Minibinder designs against a zinc/iron-chelating domain-containing protein

A tryptophan in a loop, neighbored by a second tryptophan and the face of a helix, marks the binding site on the target, a zinc/iron-chelating domain-containing protein from Acidobacteriota. The binder has 64 residues and two helices. Every structure and outcome here is a computed prediction, with no laboratory measurement behind it.

Target sequence, possibly one domain of the protein: MKPLTKTKALAKLKKMKTNYQRFVRDEYEHKAKDCLTCEVQGICCTDAHFVNVHITRLEAVAITKALEKLDRATLEIVYQRVSETIEKYDLNDSGDTLEKKFACPLFEKGTGCLVHKEGKPLPCITHACYENKEDLPPNTVQLKRESAVELLNTRTFGNAWNWLPLPVWIRKIATERTENTEGLKSGLKI

Starting binder: QEALIRFIEQAIQIAEEAEAQLRAAMSSEESDEEPPETYQVILRFYIRKIIQLILEYLSYLRNQ

Computed backbone of the complex, before any changes:
Amino acid sequence: MKPLTKTKALAKLKKMKTNYQRFVRDEYEHKAKDCLTCEVQGICCTDAHFVNVHITRLEAVAITKALEKLDRATLEIVYQRVSETIEKYDLNDSGDTLEKKFACPLFEKGTGCLVHKEGKPLPCITHACYENKEDLPPNTVQLKRESAVELLNTRTFGNAWNWLPLPVWIRKIATERTENTEGLKSGLKI
Amino acid sequence: QEALIRFIEQAIQIAEEAEAQLRAAMSSEESDEEPPETYQVILRFYIRKIIQLILEYLSYLRNQ
Repeated sequence: MKPLTKTKALAKLKKMKTNYQRFVRDEYEHKAKDCLTCEVQGICCTDAHFVNVHITRLEAVAITKALEKLDRATLEIVYQRVSETIEKYDLNDSGDTLEKKFACPLFEKGTGCLVHKEGKPLPCITHACYENKEDLPPNTVQLKRESAVELLNTRTFGNAWNWLPLPVWIRKIATERTENTEGLKSGLKI
Repeated sequence: QEALIRFIEQAIQIAEEAEAQLRAAMSSEESDEEPPETYQVILRFYIRKIIQLILEYLSYLRNQ
């Protein structure tokens, strides 16, 4: 495979997700209920019985860049929630995590998803409330895009498989940045 | 029985999408692809998706 720089890979990822969001909006969301009238706004991100979002390293880098645009106080709260989520739901990067559920630490009551405009994971792009089962997007719609994300990730970082729970990857990226900052005795914490 | 049918339908969907993506990779332009590596990544991705589906179904059966 032809390698990609991180910058080029992030640009391709953003373009793909923007096109994907447009595709879902045009082909499926007109069949879905309006989220503005939902009595349980945010439950799709915070109900630990359903949420199982896994991302790649490339997606984690994109999310981290989006989170860095937040004010420092908010960012510290987000990283604290990431750490608490990992502990509460026993998330790790060495076992089988495919069955792990968790409440998303990137949802902020009153604001919504903190990465709604940039960095949104693929399952979150396709999520909507449909009245008819047959109106749901088929699984192949997301699978095609997940395969494309894996290819971009492999061209950038060279790993064949590194899908992990969202909070785990966010912490790993934060840890890598702290370790790369020489001379800091009290580096950034997760 | 509905769970088994749903599992089979999902497995068929994954297999069909895998075939489509592998076919696209085989007929893609030579400008920025090395087909064996691209083919290997795509194949591995879909194999792991099928494994994930099987594990979810086994978990369902174990919890009945």

Design 1. The binder's second helix changes at phenylalanine 45 to glutamate. The ring rests against target Glu146, Ser147, Glu150 and Trp163. For binding the target, the change is predicted to make the binder far inferior to the starting design, which remains the current lead. No reliable placement emerges, probably because an acid replaces a large hydrophobic ring beside two target glutamates.

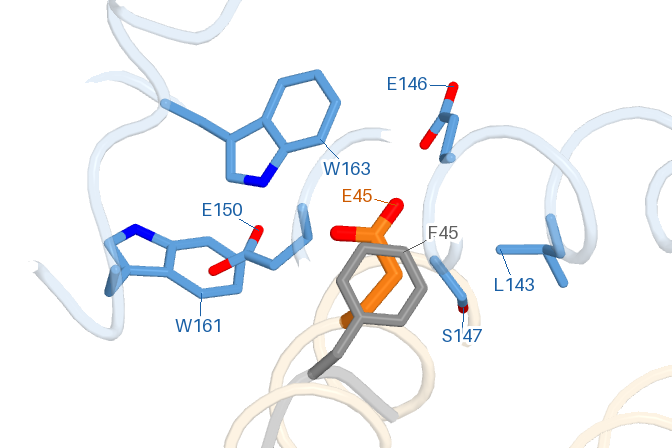
Phenylalanine 45 to glutamate, with the old side chain gray, the new one orange, and target residues including Glu146, Glu150 and Trp163 blue. These views use one predicted model apiece and draw its polar contacts as dashes; the description keeps to bonds found in a majority of the models.

Design 2. One turn along, the change is arginine 48 to tyrosine. The arginine lies against target Trp161. Incorporating tyrosine is expected to boost affinity, and this becomes the current lead. Tyr48 touches target Leu98, Trp161 and Trp163, suggesting that an aromatic ring suits this hydrophobic cluster. Among shifts elsewhere, binder Gln13 gains a hydrogen bond to the backbone of target Asn139.

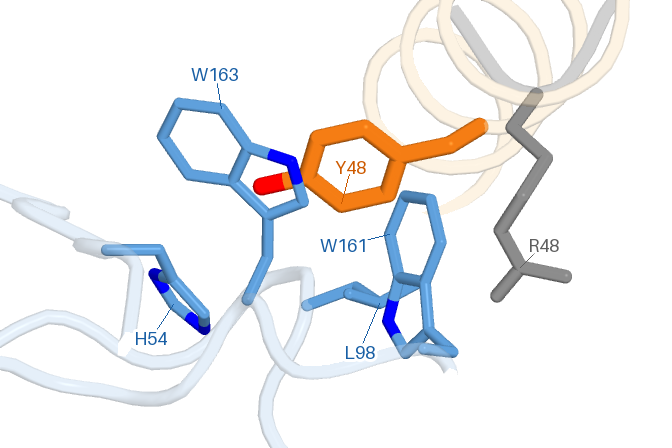
Arginine 48 to tyrosine, with target His54, Leu98, Trp161 and Trp163.

Design 3. Changing tyrosine 48 to glutamine replaces the ring that meets target Leu98 and both tryptophans. The prediction is a likely poorer binder than the current lead, so tyrosine stays. Gln48 reaches only Trp161, as arginine did. Neither flexible polar side chain seems able to span the cluster.

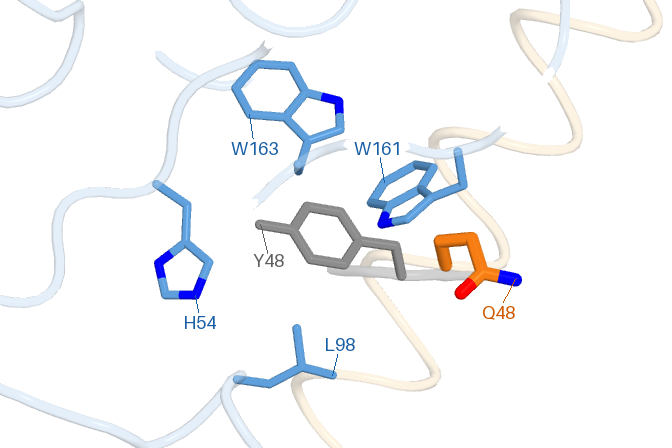
Tyrosine 48 to glutamine, with target Leu98, Trp161 and Trp163.

Design 4. Farther along the second helix, the change is glutamine 52 to lysine. The glutamine hydrogen-bonds to target Asn52 and the backbone of target Leu98, and also leans on that leucine. Predicted affinity is improved, making this the current lead. Lys52 gives up those bonds and lies against target His54 and Leu98, while binder Arg44 gains a hydrogen bond to target Thr154. The longer side chain may cover this loop surface better.

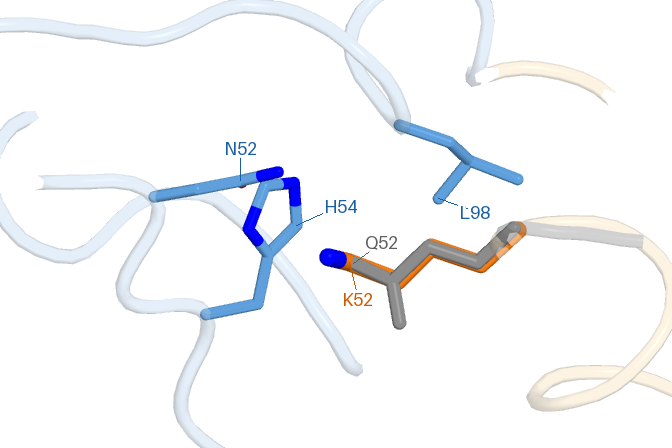
Glutamine 52 to lysine, with target Asn52, His54 and Leu98.

Design 5. The change is arginine 44 to lysine, also in the second helix. The arginine forms a salt bridge with target Glu150, hydrogen-bonds to Thr154 and Asn159, and touches Trp161. Adding lysine should make modelled binding about the same, and the change is not kept. Lys44 retains only a hydrogen bond to Asn159, so arginine's other contacts apparently bring little net benefit.

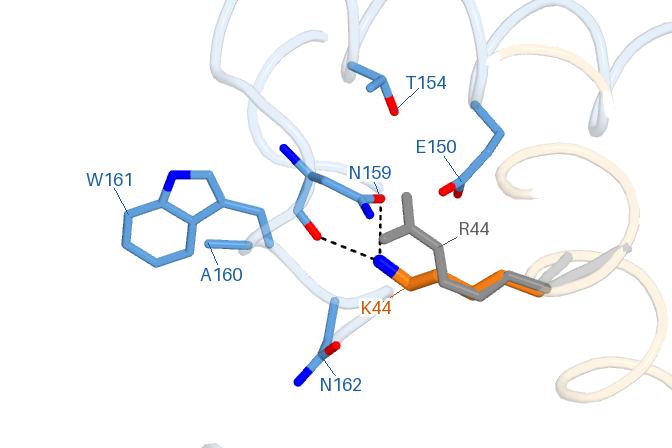
Arginine 44 to lysine, with target Glu150, Thr154, Asn159 and Trp161.

Design 6. This combines glutamate 17 to lysine, arginine 44 to glutamate, tyrosine 48 to aspartate and serine 59 to aspartate. Glu17, in the first helix, touches target Thr140 and Leu143. Arg44 pairs with target Glu150, Tyr48 covers the tryptophan cluster, and Ser59 meets target Glu99. Predicted binding is far inferior to that of the current lead, which stands. The binder has no dependable position on the target. Losing the ring and placing acids near Glu150 and Glu99 are plausible causes, but their effects cannot be separated.

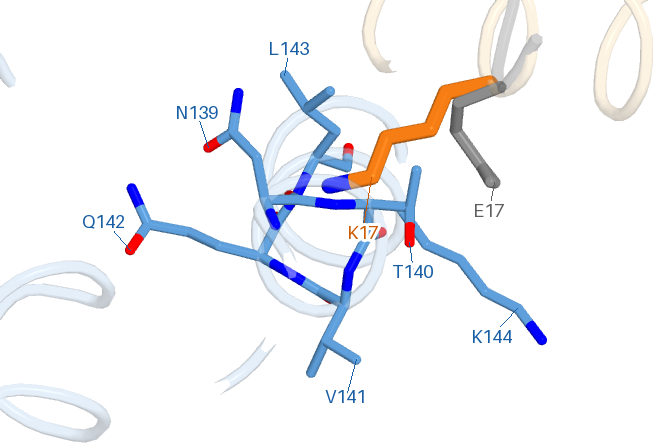
Glutamate 17 to lysine, overlaid on the earlier pose, with target Thr140, Leu143 and Lys144.

Design 7. Late in the second helix, the change is leucine 55 to lysine. The leucine sits against target Leu98. Incorporating lysine is predicted to reduce affinity, so leucine stays. Lys55 still touches Leu98 and adds a salt bridge with target Asp96. That charge pair may not repay the loss of a snug contact between two leucines.

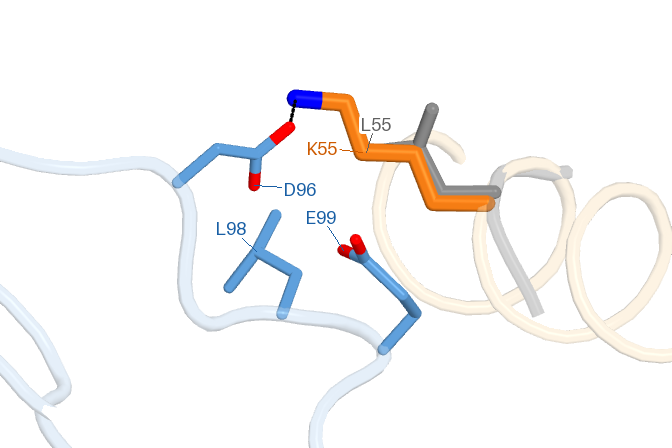
Leucine 55 to lysine, with target Asp96, Leu98 and Glu99.

Design 8. In the first helix, the change is glutamine 21 to glutamate. The glutamine only grazes target Lys144 and Ser147. As modelled, this binder is likely on par with the current lead, and is set aside. Glu21 contacts Lys144 and hydrogen-bonds to Ser147, interactions that perhaps just offset the cost of displacing water.

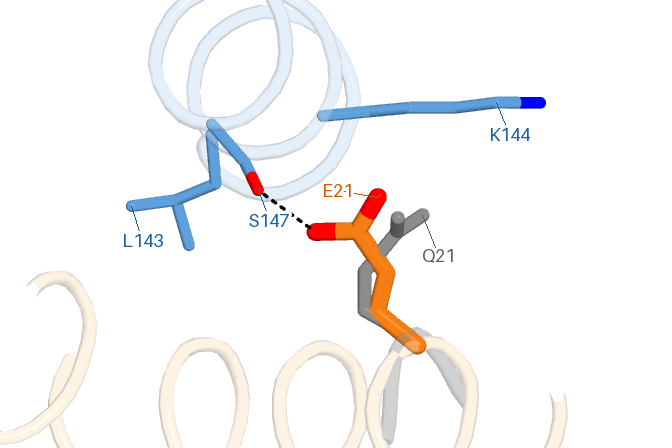
Glutamine 21 to glutamate, with target Leu143, Lys144 and Ser147.

Design 9. The changes are isoleucine 14 to valine, glutamate 37 to tryptophan, lysine 49 to arginine and arginine 62 to serine. Binder Ile14 and Lys49 touch target Leu143, and Lys49 also pairs with target Glu146. Glu37 hydrogen-bonds to the backbone of target Met1, while Arg62 has no lasting contact. Computed affinity is severely compromised, and none is kept. With no trustworthy bound arrangement, the contacts cannot show which change is responsible.

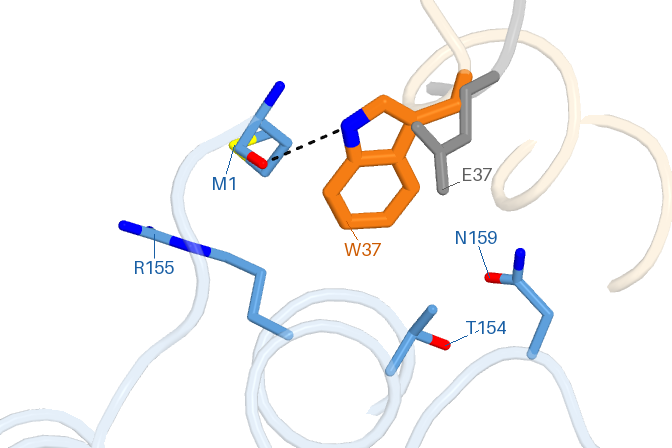
Glutamate 37 to tryptophan, with target Met1, Thr154, Arg155 and Asn159.

Design 10. This combines arginine 6 to lysine, glutamine 13 to arginine, glutamate 37 to aspartate and phenylalanine 45 to asparagine. Arg6 lies near the like-charged target Lys133. Gln13 and Glu37 bond to the backbones of target Asn139 and Met1, respectively, and Phe45 spans the target helix and Trp163. Adding these changes is expected to make binding much weaker, so the current lead holds. The new contacts are too uncertain to read. Loss of the ring would fit design 1, although the other changes may contribute.

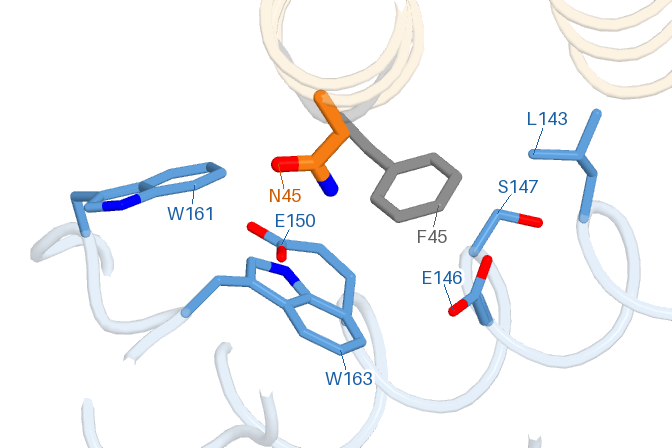
Phenylalanine 45 to asparagine, overlaid on the earlier pose, with target Leu143, Glu146, Glu150 and Trp163.

Design 11. The changes are glutamine 1 to serine, glutamate 17 to glutamine, arginine 44 to lysine and glutamate 56 to asparagine. Gln1 has no stable contact, and Glu17 touches target Thr140 and Leu143. Arg44 engages target Glu150, Thr154, Asn159 and Trp161, while Glu56 bonds to target Asn52 and rests on target Glu99. Predicted binding is superior to that of the current lead, and all four changes carry forward. Asn56 keeps its partners and adds a hydrogen bond to the backbone of target Leu98, while binder Lys52 gains one to the backbone of target Asn52. Ser1 stays free, Gln17 keeps the same neighbors, Lys44 holds only Asn159, and Tyr48 loses Trp161. Removing an acid beside Glu99 may help, but only the change at 44 has been tried alone, with little effect.

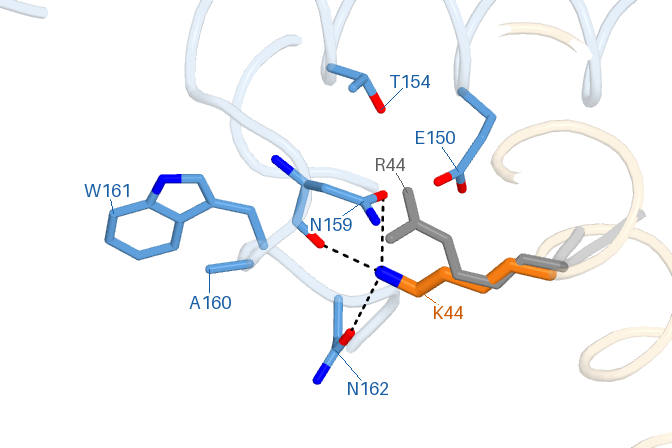
Arginine 44 to lysine within the combined design, with target Glu150, Thr154, Asn159 and Trp161.

Design 12. The second helix takes glutamate 37 to isoleucine, threonine 38 to isoleucine, phenylalanine 45 to arginine and asparagine 56 to leucine. Glu37 holds target Met1, and Thr38 brushes target Met1 and Leu151. Phe45 sits against the target helix and Trp163, and Asn56 bonds to target Asn52 and Leu98. Incorporating the set is predicted to reduce affinity sharply, and it is dropped. No convincing complex results. The lost ring and lost hydrogen-bonding groups could both matter.

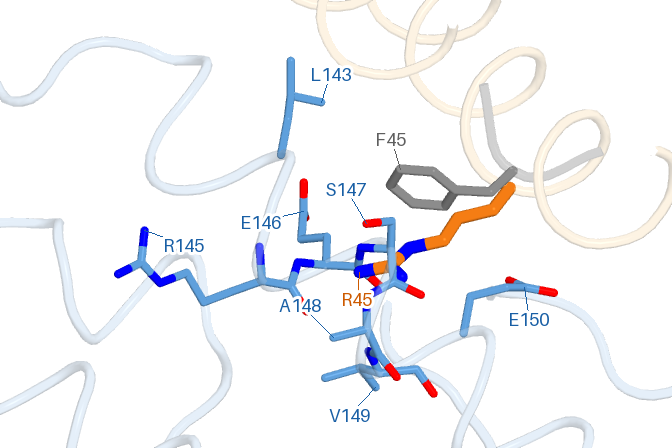
Phenylalanine 45 to arginine, overlaid on the earlier pose, with target Leu143, Glu146, Ser147 and Glu150.

Design 13. In the first helix, the change is glutamine 13 to glutamate. The glutamine bonds to the backbone of target Asn139 and touches Thr140. The modelled binder is likely on par with the current lead, which is retained. Glu13 only skims target Asn139, Thr140 and Leu143, suggesting that the hydrogen bond is dispensable.

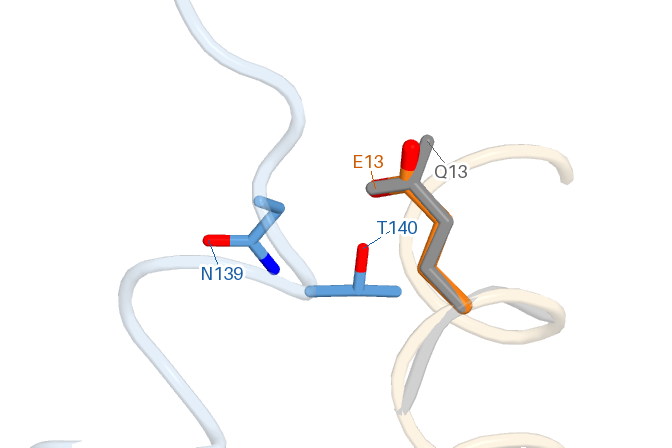
Glutamine 13 to glutamate, with target Asn139 and Thr140.

Design 14. Early in the second helix, the change is glutamate 37 to methionine. The glutamate lies against target Met1 and bonds to its backbone. Predicted affinity is compromised, so glutamate stays. Met37 finds no lasting contact, and binder Asn56 loses its bond to target Asn52. A nonpolar side chain probably cannot replace the carboxylate's hold on the start of the target chain.

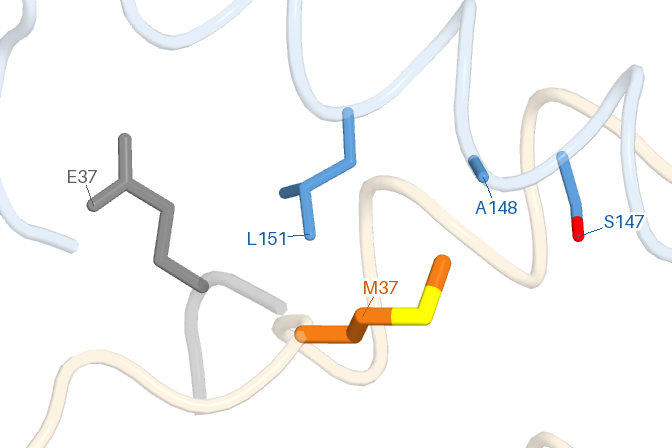
Glutamate 37 to methionine, with the old binder overlaid on the new pose and target Ser147, Ala148 and Leu151.

Design 15. One turn along, the change is valine 41 to arginine. The valine nestles among target Met1, Glu150, Leu151 and Thr154. Adding arginine should make modelled binding weaker, and valine stays. Arg41 keeps only Leu151 and Thr154, with no salt bridge to Glu150. Binder Glu37 loses target Met1 and binder Ile42 loses target Leu151, although the binder's loop gains contacts with target Met1 and Lys2. The long side chain may crowd this spot and displace its neighbors.

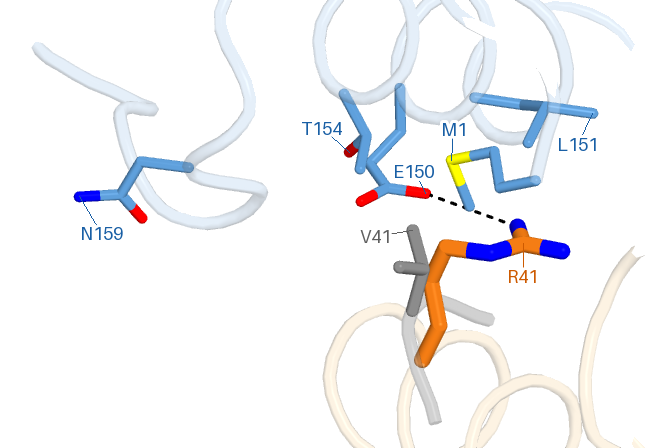
Valine 41 to arginine, with target Met1, Glu150, Leu151 and Thr154.

The best overall is design 11: SEALIRFIEQAIQIAEQAEAQLRAAMSSEESDEEPPETYQVILKFYIYKIIKLILNYLSYLRNQ

It carries glutamine 1 to serine, glutamate 17 to glutamine, arginine 44 to lysine, arginine 48 to tyrosine, glutamine 52 to lysine and glutamate 56 to asparagine. Its interface is modelled with confidence, and its predicted binding is far better than the starting design's.

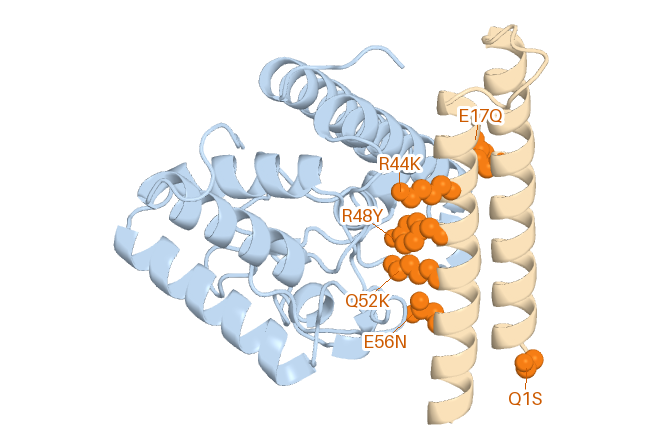
The final complex, with the target pale blue, the binder pale orange and the side chains that differ from the start as orange spheres.

Against this target, the predictions favor an interface carried mainly by the binder's second helix. At its center, they favor phenylalanine at 45 against the target helix and Trp163, and tyrosine at 48 against target Leu98 and Trp163. Nonpolar side chains flank these rings: compact valine at 41 by target Leu151, and leucine at 55 by target Leu98. Among polar residues, they favor glutamate at 37 for the target's Met1 backbone and lysine at 52 by target His54. Asparagine at 56 looks suitable, though it is supported only in combination. Positions 13, 21 and 44 tolerate the conservative changes tried. The predictions argue against trading either ring for a polar or charged side chain, and against arginine at 41, lysine at 55 or methionine at 37.